Interviewer: What surface does this nanobody cover on its target, 5-formyltetrahydrofolate cyclo-ligase from Actinomycetota?

The target sequence is: MSTSDTDASAAKAAARAEARARRRSADRPDPHLLADRAMGLLERLPGPSRVTCYASYGTEPDTGELRQRLVAAGYEVLLPRVHREHLEWVADSPDATVSSMGITEPTGAAVDLLPLRAMLIPALAVTAQGDRLGKGGGFYDRVLSGLRDVPIVAFVGDCDVVDRIPTQEHDMRVHTIVTPTRTINCIAR

The starting nanobody is: QVQLVESGGGLVQAGGSLRLSCAASGSIGDIAAMGWYRQAPGKERELVAAINDRGIINYADSVKGRFTISRDNAKNTVYLQMNSLKPEDTAVYYCNFADRPGDGALGGLIQYWGKGTPVTVSS

Designer: Mostly loops and strands, around target Y57, P80, M101 and K135, plus helical F139 and Y140. Numbering is sequential along each chain, with no antibody scheme. All structures and outcomes here are computed predictions, untested by experiment.

Interviewer: Binder G29 grazes target R20, while D103 forms a salt bridge with target R132. Do G to N at position 29 and D to E at position 103 make a better or worse binder?

Designer: Neither; predicted binding is comparable, so the start remains the current lead. E103 keeps the bridge, probably because the charge is conserved, and N29 makes little contact.

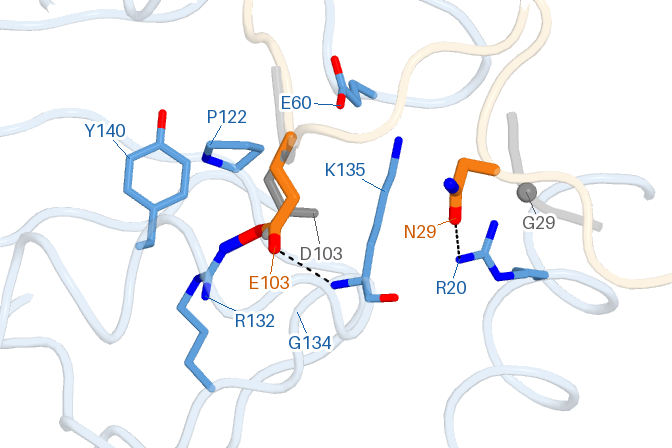
D to E at position 103 and G to N at position 29, old side chains gray and new orange, with target R20, R132 and K135 in blue. Dashes in these pictures mark polar contacts in a single prediction; a bond that most other predictions lack is treated as absent in the text.

Interviewer: Binder R100 rests on target Y57, and P101 on target V82 and F139. Should I worry about R to Y at position 100 with P to I at position 101?

Designer: No, modelled binding holds, and the lead stays. Y100 lies against target Y57 and I103, while I101 keeps proline's partners, apparently trading like for like.

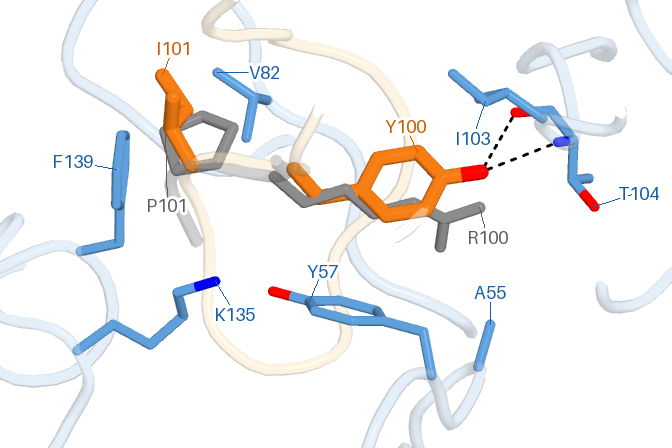
R to Y at position 100 and P to I at position 101, with target Y57, V82 and F139.

Interviewer: Binder M34 brushes target M101, and binder G102 skims target F139 and its surroundings. Do M to S at position 34 and G to A at position 102 reduce affinity?

Designer: No, predicted affinity increases, making this the current lead. S34 stays peripheral, while A102 settles against target F139. A methyl meeting an aromatic ring could explain the gain, though neither replacement is tested alone.

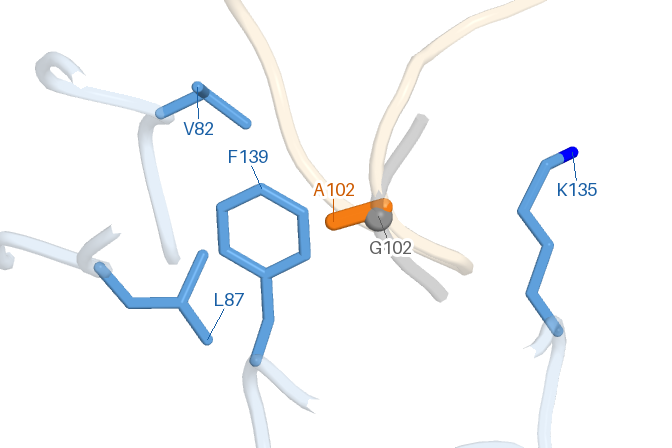
G to A at position 102, with target V82 and F139.

Interviewer: Binder D30 hydrogen-bonds to target T59 near acidic E60, and I31 grazes target Y57 and G58. What is the impact of D to N at position 30 and I to W at position 31?

Designer: Computed binding strength is unaffected, so neither is kept. N30 bonds to the backbone of target Y57 and T59, suggesting the charge is dispensable. W31 hardly engages.

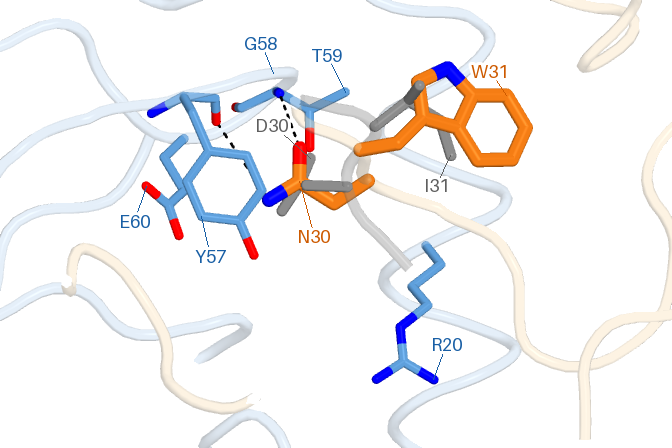
D to N at position 30 and I to W at position 31, with target Y57 and T59.

Interviewer: Binder A102 touches target F139, and D103 pairs with target R132. Your call on A to P at position 102 with D to E at position 103: keep, cut or indifferent?

Designer: Cut; predicted binding is far worse. P102 meets target V82 and F139, and E103 retains the bridge, so local contacts don't explain it. Proline may constrain the loop unfavorably.

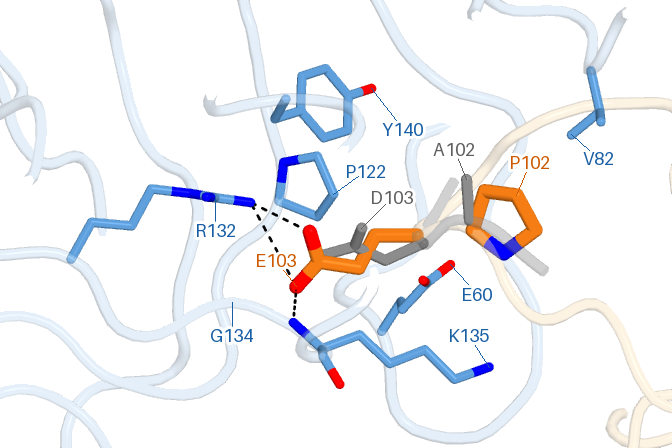
A to P at position 102 and D to E at position 103, with target V82 and R132.

Interviewer: Binder G104 bonds through its backbone to target A55 and E60, and L106 nestles against target A55, L79 and P106. Would I regret ordering G to D at position 104 with L to F at position 106?

Designer: Probably; modelled binding gets much worse. F106 keeps most contacts. D104 pairs with target K135 but loses glycine's hydrogen bonds and approaches target E60, suggesting crowding and charge repulsion.

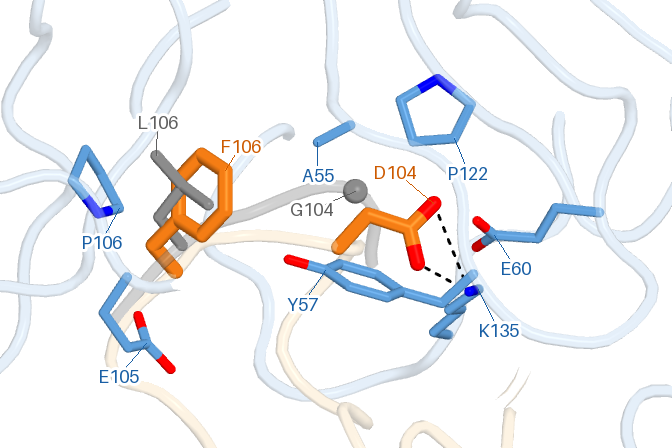
G to D at position 104 and L to F at position 106, with target A55, E60 and K135.

Interviewer: Binder A33 contacts target M101 and I103, while D53 lies against target Y57 and G58. Is the binder better or worse with A to Y at position 33 and D to R at position 53?

Designer: Far worse, by prediction. Y33 loses target I103, R53 loses target G58, and binder Y37 leaves target M101. The bulkier side chains may shift the whole nanobody.

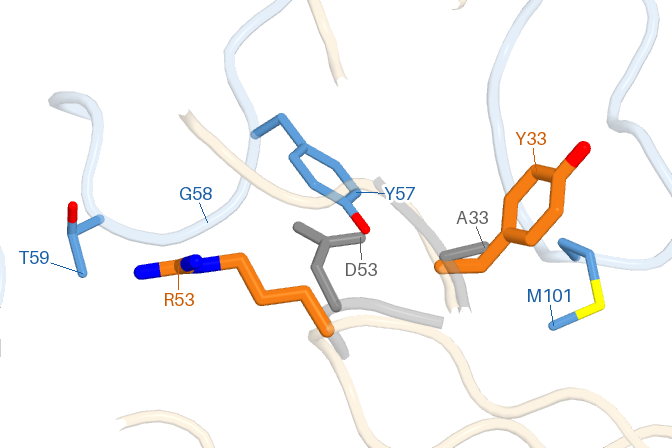
A to Y at position 33 and D to R at position 53, with target Y57 and M101 and the old binder overlaid on the new pose.

Interviewer: Binder I31 skims target Y57, and G104 has those backbone bonds to target A55 and E60. Should I fear I to L at position 31 with G to Y at position 104?

Designer: Yes, binding is predicted to worsen sharply. L31 remains marginal. Y104 reaches target P122, A123 and L124 but gives up glycine's bonds, as aspartate does. This spot probably lacks room for a side chain.

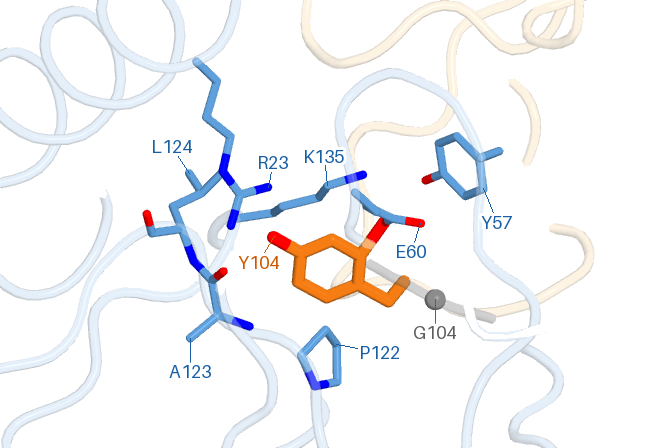
G to Y at position 104, with target E60, P122 and L124.

Interviewer: Binder P101 sits on target V82 and F139, and D103 bridges to target R132. Do P to I at position 101 and D to E at position 103 lower affinity?

Designer: No, predicted affinity rises, and this becomes the current lead. I101 contacts target F139. E103 keeps the bridge, adding target G134 and a bond to target K135's backbone. Its reach may help, but both replacements appear in earlier designs without benefit, so context seems to matter.

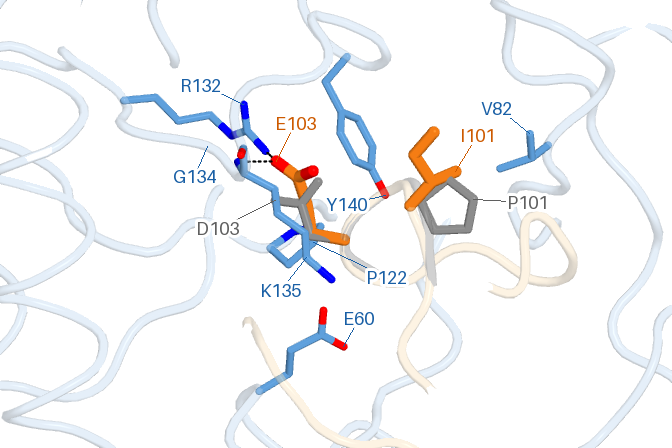
P to I at position 101 and D to E at position 103, with target V82, R132 and K135.

Interviewer: Binder N96 scarcely reaches target M101, while R100 touches target Y57 and bonds to target T104's backbone. How do N to R at position 96 and R to Y at position 100 affect binding?

Designer: Computed binding strength decreases. R96 meets target M101 and Y100 adds target I103, but the T104 bond disappears. Since Y100 is tolerated earlier, a charge beside hydrophobic methionine may contribute.

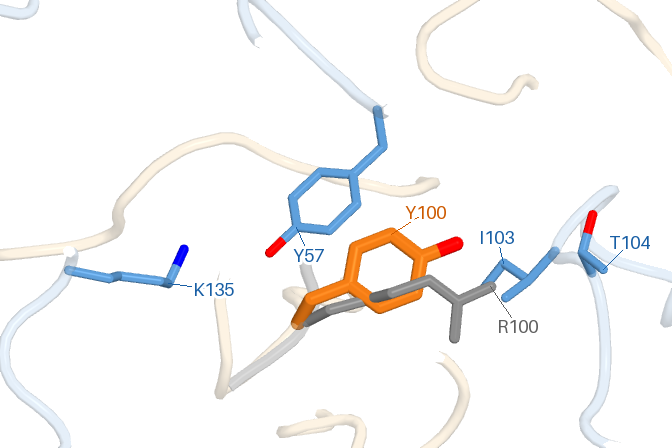
R to Y at position 100, with target Y57, I103 and T104.

Interviewer: Binder G29 grazes target R20, and G107 grazes target V82 and P106. Keep, cut or indifferent on G to N at position 29 with G to S at position 107?

Designer: Cut; predicted binding worsens. N29 hydrogen-bonds to target R20, and S107 presses on target R81 and P106. Added contacts don't explain a loss; perhaps glycine's flexibility matters at 107.

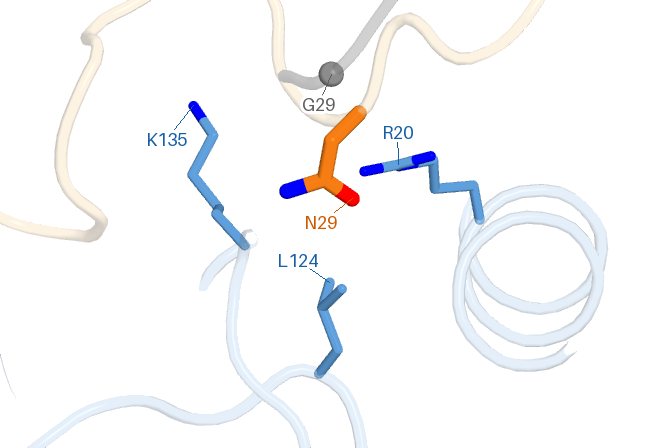
G to N at position 29, with target R20, L124 and K135.

Interviewer: Binder A102 leans on target F139, and E103 bonds with target R132, K135 and Y140. Would I regret A to G at position 102 with E to D at position 103?

Designer: Probably; binding is expected to weaken. Glycine only brushes target F139, and D103 keeps the salt bridge but loses the backbone bond to target Y140. Either loss could matter.

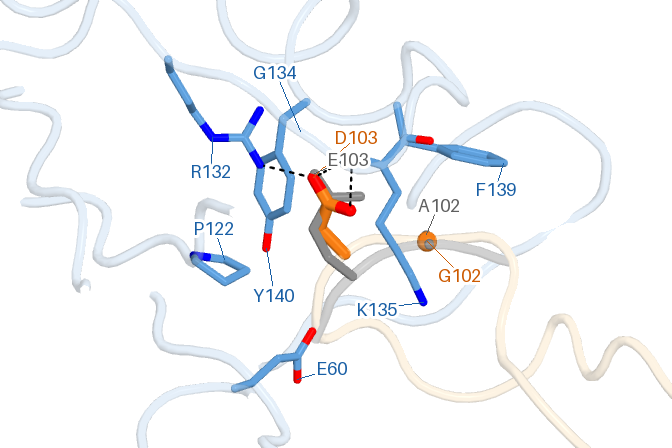
A to G at position 102 and E to D at position 103, with target R132, F139 and Y140.

Interviewer: Binder R100 contacts target Y57 and T104, and A105 rests on target P80. Better or worse with R to Y at position 100 and A to V at position 105?

Designer: A much worse binder, as modelled. Y100 again meets target I103, while V105 extends to target R81, V82, L87 and Y140. Those extra contacts may reflect a branched side chain squeezed into a small space.

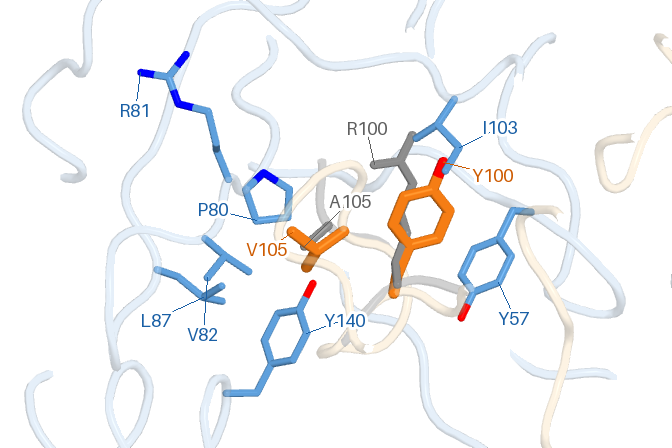
R to Y at position 100 and A to V at position 105, with target Y57, P80 and L87.

Interviewer: Binder A50 touches target M101, and A105 touches target P80. Should A to V at position 50 with A to I at position 105 worry me?

Designer: Yes, predicted binding falls steeply. V50 retains target M101, but binder Y37 loses it. I105 meets valine's partners plus target F139, and binder E103 loses its bond to target Y140. Crowding again seems plausible, although position 105 never changes alone.

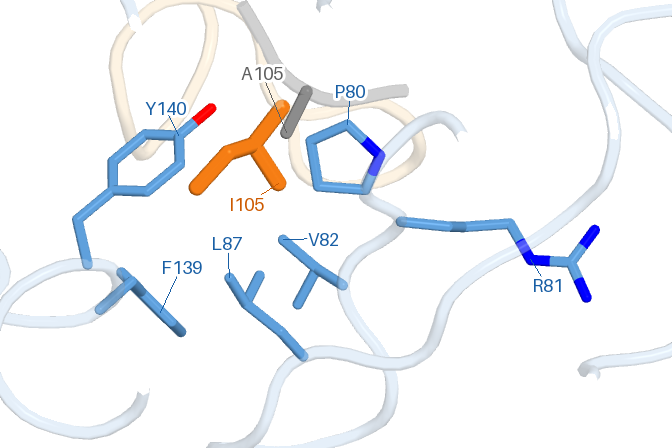
A to I at position 105, with target P80, L87 and Y140.

Interviewer: Binder G35 lightly touches target M101, as G107 does target V82 and P106. Do G to F at position 35 and G to M at position 107 reduce affinity?

Designer: Yes, modelled affinity decreases. M107 reaches target R81, and F35 meets target M101 while binder A33 and Y37 lose it. The added bulk seems to displace existing packing.

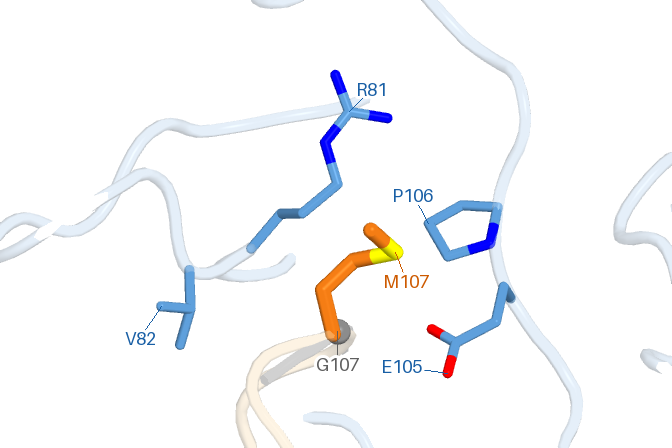
G to M at position 107, with target R81 and P106.

Interviewer: Binder D30 bonds to target T59, and G108 skims target V82. What is the effect of D to N at position 30 and G to A at position 108?

Designer: Predicted binding strength is about the same, so the lead stands. N30 preserves the T59 hydrogen bonds and A108 finds no stable partner, which may be why little changes.

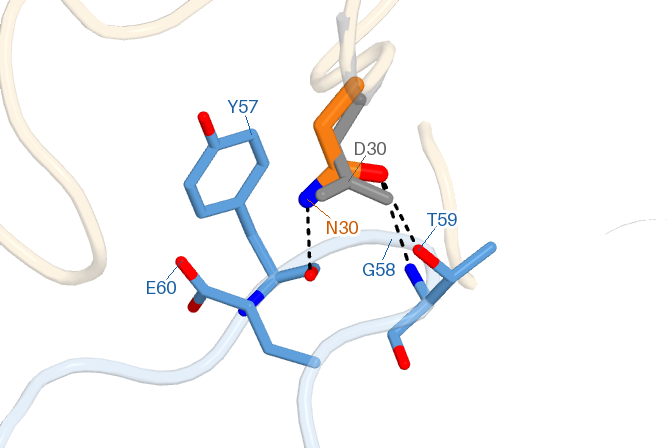
D to N at position 30, with target Y57, T59 and E60.

Interviewer: Binder I28 brushes target R20, and I101 lies on target F139. Keep, cut or indifferent on I to D at position 28 with I to Y at position 101?

Designer: Indifferent; computed binding is flat, and neither carries forward. D28 gains a salt bridge to target R24, while Y101 swaps target F139 for V82. Losses elsewhere, including binder Y37's contact with target M101, may offset the gains.

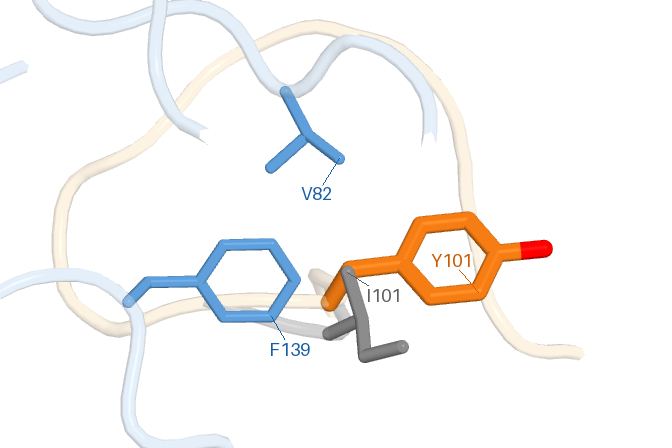
I to Y at position 101, with target V82 and F139.

Interviewer: Which design is best overall?

Designer: The one combining M to S at position 34, P to I at position 101, G to A at position 102 and D to E at position 103. It is predicted to bind far better than the start, with moderate confidence in the interface.

Its sequence is: QVQLVESGGGLVQAGGSLRLSCAASGSIGDIAASGWYRQAPGKERELVAAINDRGIINYADSVKGRFTISRDNAKNTVYLQMNSLKPEDTAVYYCNFADRIAEGALGGLIQYWGKGTPVTVSS

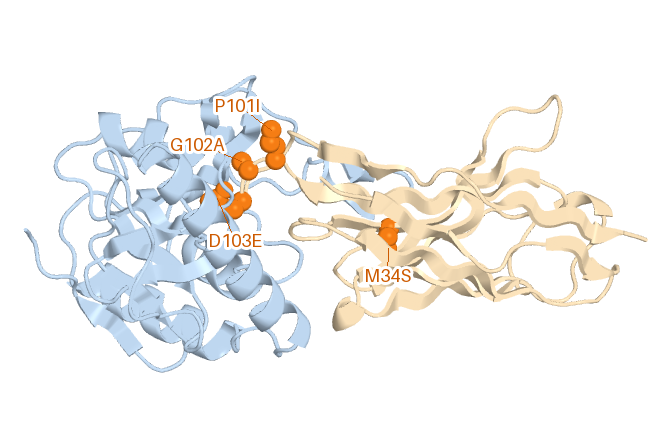
The final complex, target pale blue and binder pale orange, with side chains that differ from the start as orange spheres.

Interviewer: What does this target want from a binder?

Designer: Replacements come in pairs, so individual preferences are inferences. The predictions favor a closely fitting CDR3: hydrophobic I101 and small A102 against target F139, acidic E103 paired with target R132, G104 bonding through its backbone, small A105 on target P80, and hydrophobic L106 beside target L79. Elsewhere they favor a hydrogen-bonding side chain at binder position 30, binder D53 against target G58, and small residues at binder positions 33, 35 and 50 around target M101. They disfavor designs with proline at binder position 102, arginine at 96, or added bulk at 104, 105 or 107, even when those make more contacts.